The target is the bacterial nucleoid-associated protein J5681_02690: MNIQGLMQQAQKMQKRMAALEAEFKNETFNTEAGGGAVKVTMTGDMKITNIEFSKDLLSDDPEMLTDLFIAAVNQSIETVRKEKENRLSKLVGNKINGFPGLF

The starting binder is a nanobody, numbered sequentially along its chain: EVQLVESGGGLVQPGGSLRLSCAASGYDFSDYSMGWYRQAPGKGREFVAAISRRGSTVYADSVKGRFTISRDNSKNTVYLQMNSLRAEDTAVYYCAALDRTYGGKEYWGQGTQVTVSS

Nothing here is measured, and every structure and outcome is a computed prediction.

The first step changes binder Ser52 to Phe and Gly104 to Asn, which makes predicted binding inferior to that of the parent sequence, meaning the best design so far. In CDR2, Ser52 hydrogen-bonds to target Glu63, while Gly104 in CDR3 only grazes target Ala71 and Gln75. The variant cannot be placed reliably, but phenylalanine lacks the hydroxyl that suits a carboxylate partner. Neither replacement is kept.

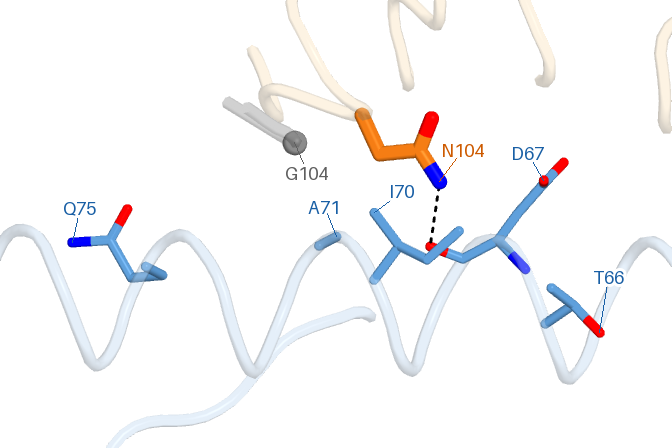
Gly104 to Asn, with the old residue in gray, the new in orange, and target residues including Ala71 and Gln75 in blue. The close-ups each come from a single predicted structure, whose polar contacts are dashed; the discussion ignores those that don't recur across predictions.

Should binder Tyr59 be changed to Phe and Gly103 to Lys, recognition of the target is expected to deteriorate. Position 59 skims target Asp56 either way. Lys103 reaches target Glu78 but also nears the like-charged target Arg81, and binder Asp61 loses its backbone hydrogen bond to target Asp56. These costs may outweigh the new contact, and the parent sequence stands.

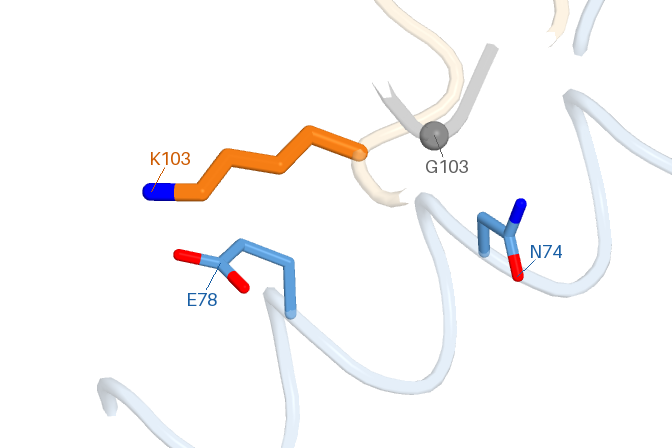
Gly103 to Lys, with target Asn74 and Glu78.

As a result of changing binder Ser56 to His and Lys105 to Val, much predicted affinity is lost, and the pair is dropped. Ser56 in CDR2 hydrogen-bonds to target Asp61, whereas Lys105 has no stable partner. A ring may fit poorly in the serine's place, although no dependable model is available to show it.

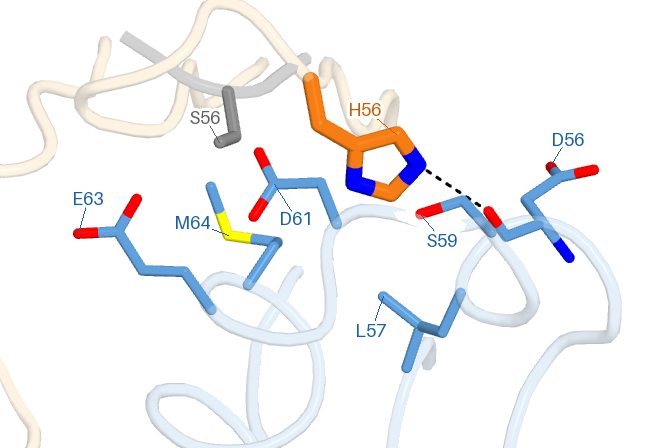
Ser56 to His, with target Asp61, Glu63 and Met64.

Changing binder Arg53 to Lys and Gly103 to Ser makes modelled binding far inferior to that of the parent sequence. Arg53 in CDR2 forms salt bridges with both Glu63 and Asp67 on a target helix. Lysine keeps the charge but may span two carboxylates less well than the broad guanidinium group. The variant's own contacts are uncertain.

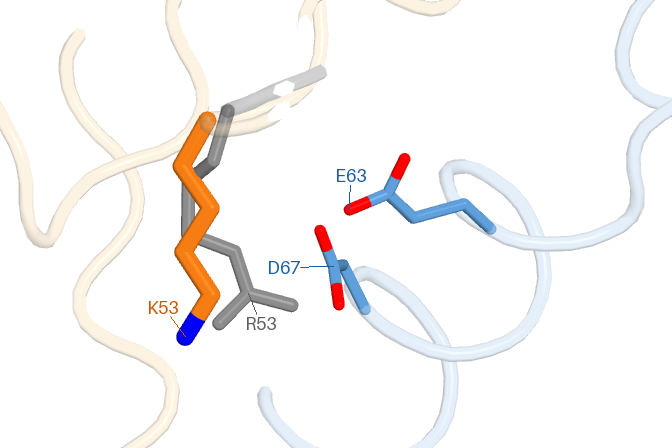
Arg53 to Lys, with target Glu63 and Asp67.

Should binder Arg53 to Lys be paired instead with Lys105 to Glu, predicted recognition again deteriorates, and no reliable complex emerges. Two setbacks sharing one replacement cast suspicion on the loss of arginine, although the added glutamate could also be unwelcome near an acidic surface.

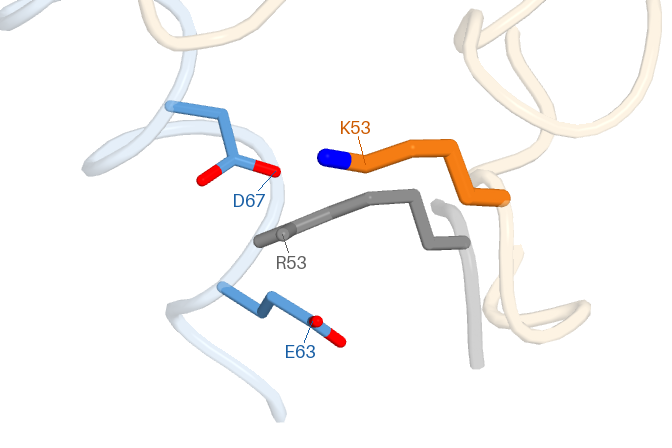
Arg53 to Lys, beside target Glu63 and Asp67.

With binder Ala50 to Val and Leu98 to Phe, computed affinity falls sharply. Ala50 in CDR2 rests on target Met64, and Leu98 in CDR3 lies against target Asp67, Leu68 and Ala71. Both replacements add bulk against the helix, so crowding is plausible, though the variant's placement is unresolved.

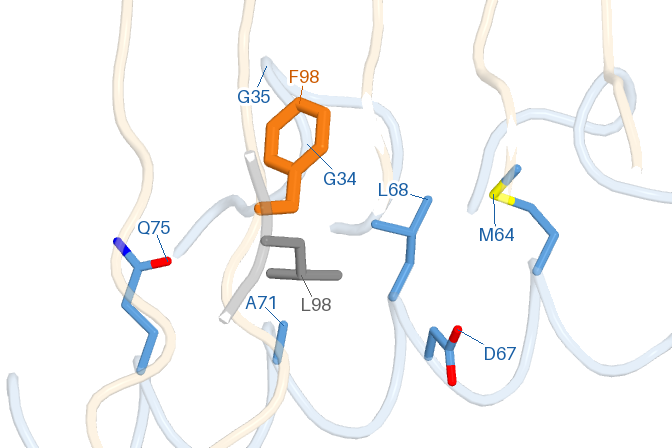
Leu98 to Phe, with target Asp67, Leu68 and Ala71.

In terms of predicted binding, Asp31 to Ser and Gly103 to Ser make the binder inferior to the parent sequence, which is still the starting design. Asp31 in CDR1 has no lasting contact, and Gly103 only brushes target Ile70, Ala71 and Asn74. These contacts do not explain the decline, and the new ones cannot be assigned.

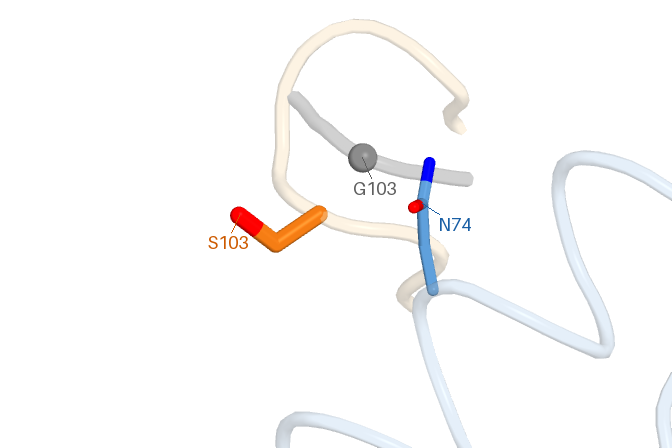
Gly103 to Ser, with target Asn74.

Should binder Arg100 be changed to Met and Gly103 to Lys, recognition is predicted to improve, and both enter the parent sequence. Met100 gives up arginine's salt bridge to target Asp67 but lies against both that residue and target Ile70. Lys103 makes a backbone hydrogen bond to target Asn74. Elsewhere, binder Arg54 gains a backbone hydrogen bond to target Glu63 and binder Trp108 meets target Gly34, while binder Asp61 loses its bond to target Asp56. Since Lys103 earlier accompanied a decline, either methionine or the combination is probably responsible.

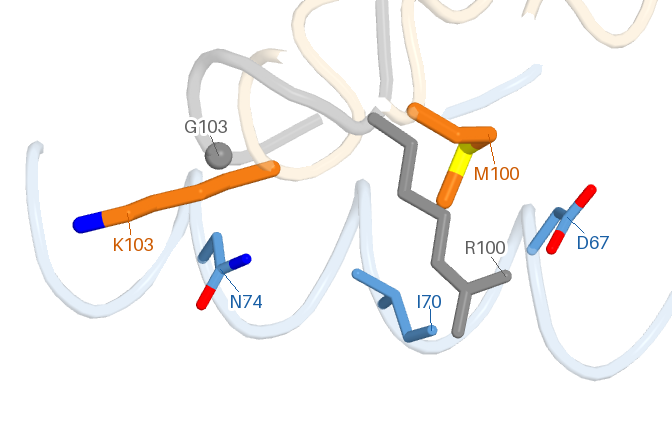
Arg100 to Met and Gly103 to Lys, with target Asp67, Ile70 and Asn74.

As a result of changing binder Ser33 to Tyr and Ser52 to Phe, a large share of predicted affinity is lost. Ser33 in CDR1 hydrogen-bonds to target Asp67, Ser52 does so to target Glu63, and both touch target Met64. Two aromatic rings probably cannot reproduce this close polar fit, and the rejected variant has no well-defined placement.

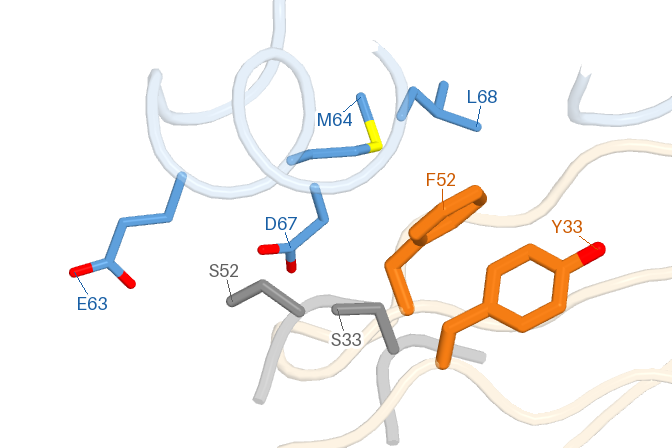
Ser52 to Phe and Ser33 to Tyr, with target Glu63, Met64 and Asp67.

Changing binder Ser33 to Ala and Arg53 to Leu leaves expected binding far inferior to that of the parent sequence. Alanine forfeits the hydrogen bond to target Asp67, and leucine forfeits the salt bridges to target Glu63 and Asp67. Both hardly reach the helix, and new contacts from binder Tyr37 to target Gly34 and Gly35 do not compensate. The acidic pair appears to need polar partners.

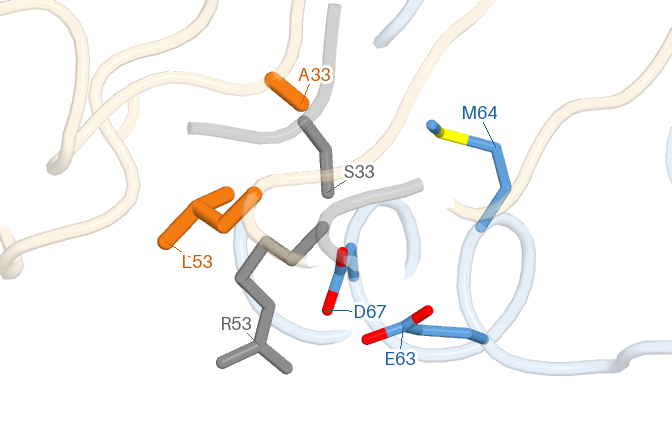
Ser33 to Ala and Arg53 to Leu, with target Glu63, Met64 and Asp67.

Should binder Arg53 be changed to Val and Ser56 to Glu, modelled recognition deteriorates severely. Valine loses both salt bridges and finds no steady partner. Whereas Ser56 rests on target Asp61, Glu56 hydrogen-bonds to target Ser59 and to the backbone of target Glu63 and Met64, but brings its charge close to that of Glu63. Poorer charge complementarity seems to outweigh the extra bonds.

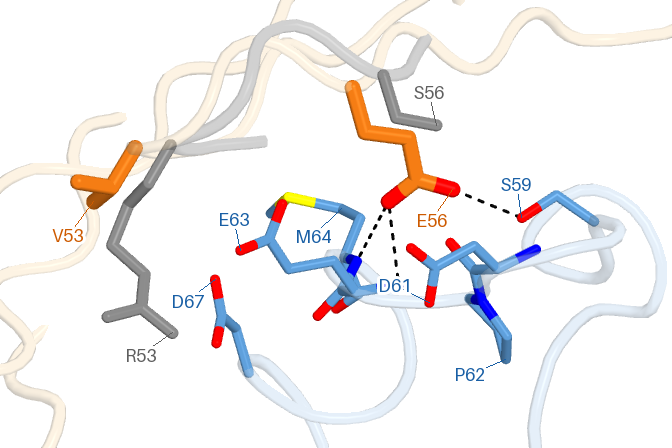
Ser56 to Glu and Arg53 to Val, with target Ser59, Asp61, Glu63 and Asp67.

On returning binder Met100 to Arg and changing Thr101 to Ser, computed affinity drops steeply, so methionine stays. Arginine recovers the salt bridge to target Asp67 but no longer covers target Ile70, and binder Lys103 loses its bond to target Asn74. Neither residue at position 101 engages the target consistently. Nonpolar packing at position 100 may therefore be worth more than another salt bridge.

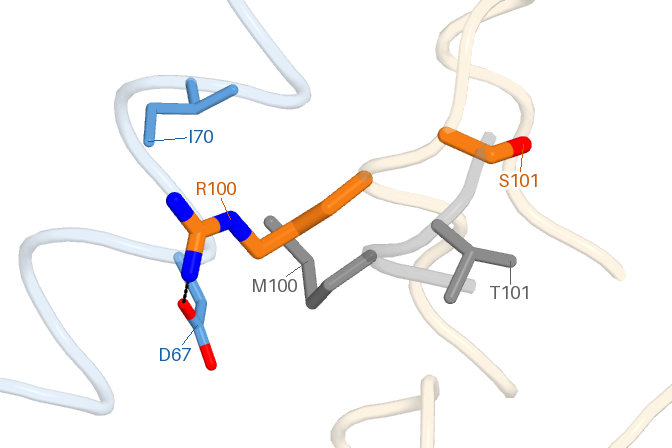
Met100 to Arg and Thr101 to Ser, with target Asp67 and Ile70.

In terms of predicted binding, Ser33 to Phe and Ser52 to Asn make the binder far inferior to the parent sequence. Phe33 adds contact with target Leu68 but cannot hydrogen-bond to target Asp67, and Asn52 bonds to target Asp61 instead of Glu63. Binder Ala50 also parts from target Met64, suggesting that the larger side chains disturb the fit against the helix.

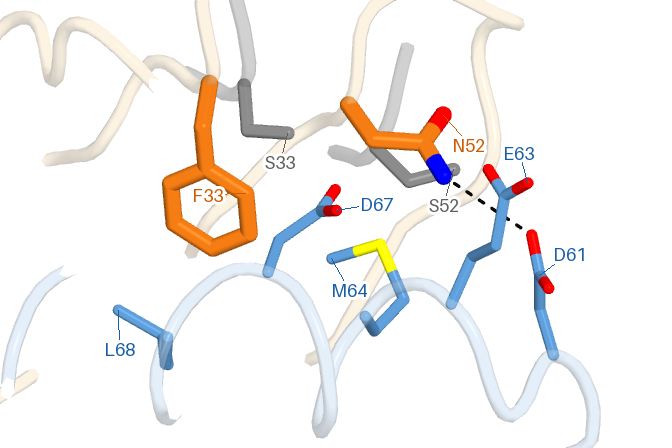
Ser33 to Phe and Ser52 to Asn, with target Asp61, Glu63, Asp67 and Leu68.

Should binder Ala50 be changed to Lys and Leu98 to Ile, recognition is expected to deteriorate greatly. Lysine puts a long, charged chain where a methyl group meets target Met64, and isoleucine shifts the branch point beside target Leu68 and Ala71. The former looks more disruptive, but without a trustworthy structure this remains conjecture.

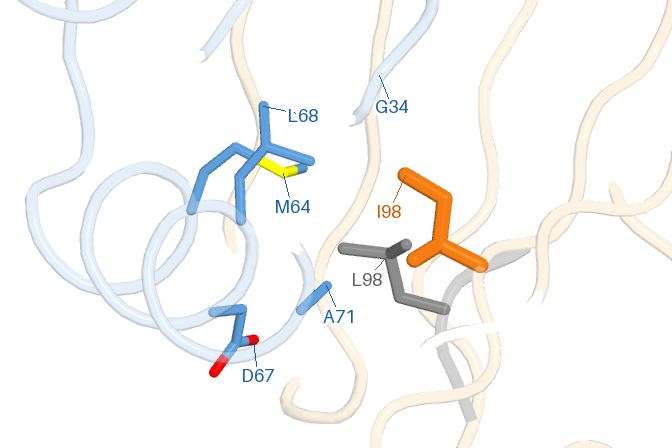
Leu98 to Ile, with target Met64, Asp67, Leu68 and Ala71.

As a result of changing binder Leu98 to Val and Thr101 to Ser, predicted affinity is gained, and both are carried forward. Valine keeps leucine's contact with target Ala71 but withdraws from target Asp67 and Leu68, while position 101 still has no regular partner. A shorter side chain may let CDR3 settle more comfortably, although no new contact accounts for the gain.

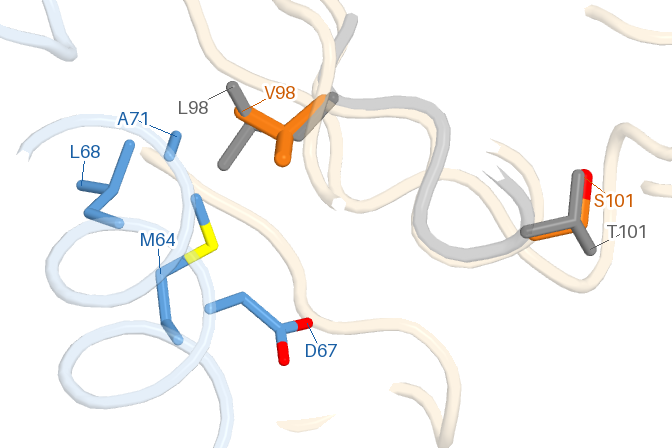
Leu98 to Val and Thr101 to Ser, with target Asp67, Leu68 and Ala71.

Changing binder Tyr59 to Glu and Met100 to Ile makes computed binding far inferior to that of the new parent sequence. Ile100 still contacts target Asp67 and Ile70, and Glu59 remains marginally in touch with target Asp56. However, binder Ser52 loses its packing against target Met64, and binder Arg53 its packing and backbone bond with target Glu63. Either the added negative charge or the stiffer, branched isoleucine could unsettle these contacts.

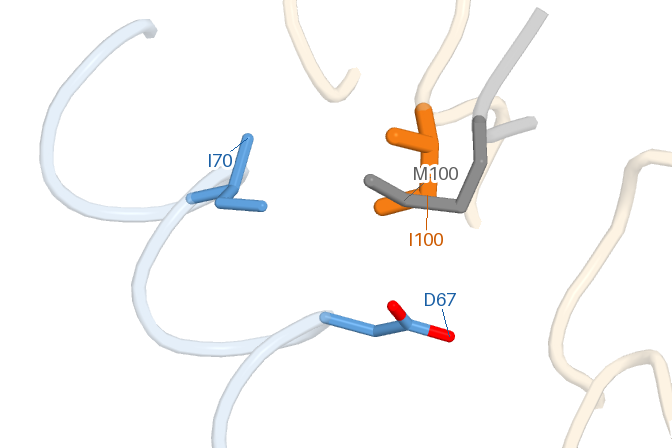
Met100 to Ile, with target Asp67 and Ile70.

Should binder Ile51 be changed to Lys and Tyr102 to Arg, predicted recognition improves, and both join the parent sequence. Ile51 only grazes target Met64, and Tyr102 and both new residues lack steady contacts. Nearby, binder Val58 gains packing against target Ser59 and Met64, and binder Ser56 shifts its hydrogen bond to the backbone of target Asp61, although binder Arg54 loses a salt bridge to that aspartate. Extra positive charge may suit this acidic site, but direct contacts do not explain the result.

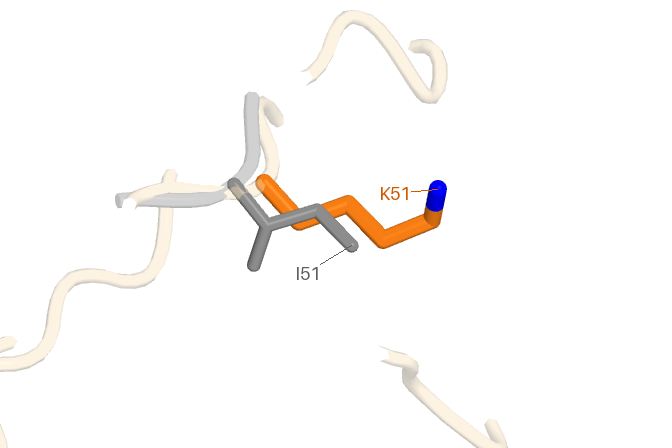
Ile51 to Lys, with no target residue near enough to be drawn.

With binder Ser33 to Thr and Gly55 to Glu, much of the modelled affinity is lost, and neither is kept. Threonine preserves the hydrogen bond to target Asp67 but not the packing against it. Glu55 lacks even glycine's faint contact with target Glu63, and binder Arg53 and Arg54 each lose some of their hold on that residue. The extra methyl group, the added acid or the loss of glycine's flexibility could each contribute.

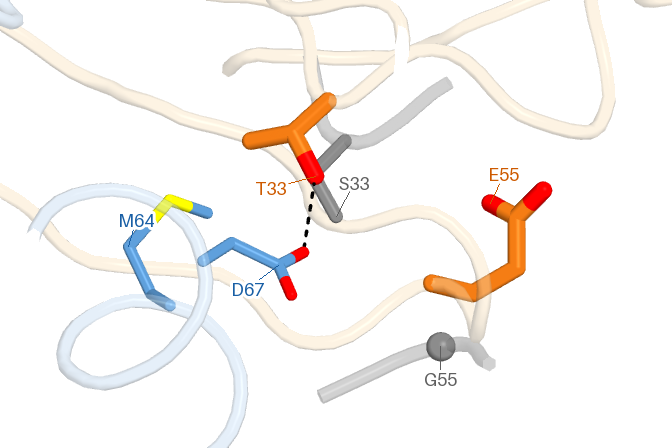
Ser33 to Thr and Gly55 to Glu, with target Met64 and Asp67.

The best design overall carries Ile51 to Lys, Leu98 to Val, Arg100 to Met, Thr101 to Ser, Tyr102 to Arg and Gly103 to Lys. It has a confidently modelled interface and is predicted to bind far better than the starting nanobody: EVQLVESGGGLVQPGGSLRLSCAASGYDFSDYSMGWYRQAPGKGREFVAAKSRRGSTVYADSVKGRFTISRDNSKNTVYLQMNSLRAEDTAVYYCAAVDMSRKGKEYWGQGTQVTVSS

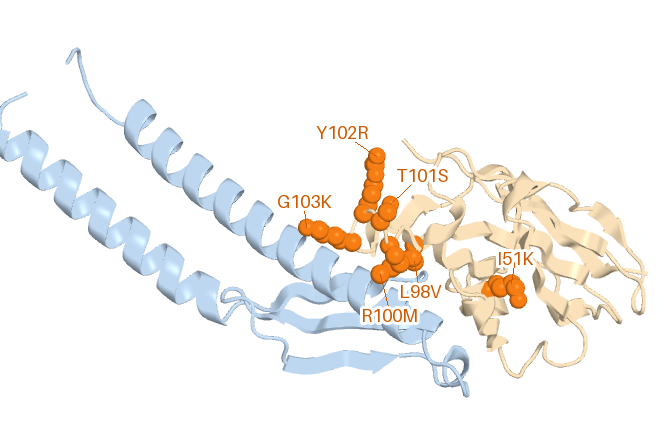
The final complex, with the target in pale blue, the binder in pale orange and side chains that differ from the start as orange spheres.

The predictions favor a binder that meets the target's acidic Asp61, Glu63 and Asp67 with serines at positions 33, 52 and 56 and arginines at 53 and 54, while a small Ala50 rests on target Met64. In CDR3 they favor a compact valine at 98, a flexible, nonpolar methionine at 100 against target Ile70 and, alongside it, Lys103 with its backbone bond to target Asn74. At the margins, binder Phe47 and Val58 cover target Leu57, and binder Tyr37, Glu106 and Trp108 hold the target loop around Gly34. Because every replacement is tested in a pair, these individual preferences are inferences. Taken together, they argue against enlarging binder positions 33, 50 and 52, giving up Arg53, or adding acidic side chains to CDR2.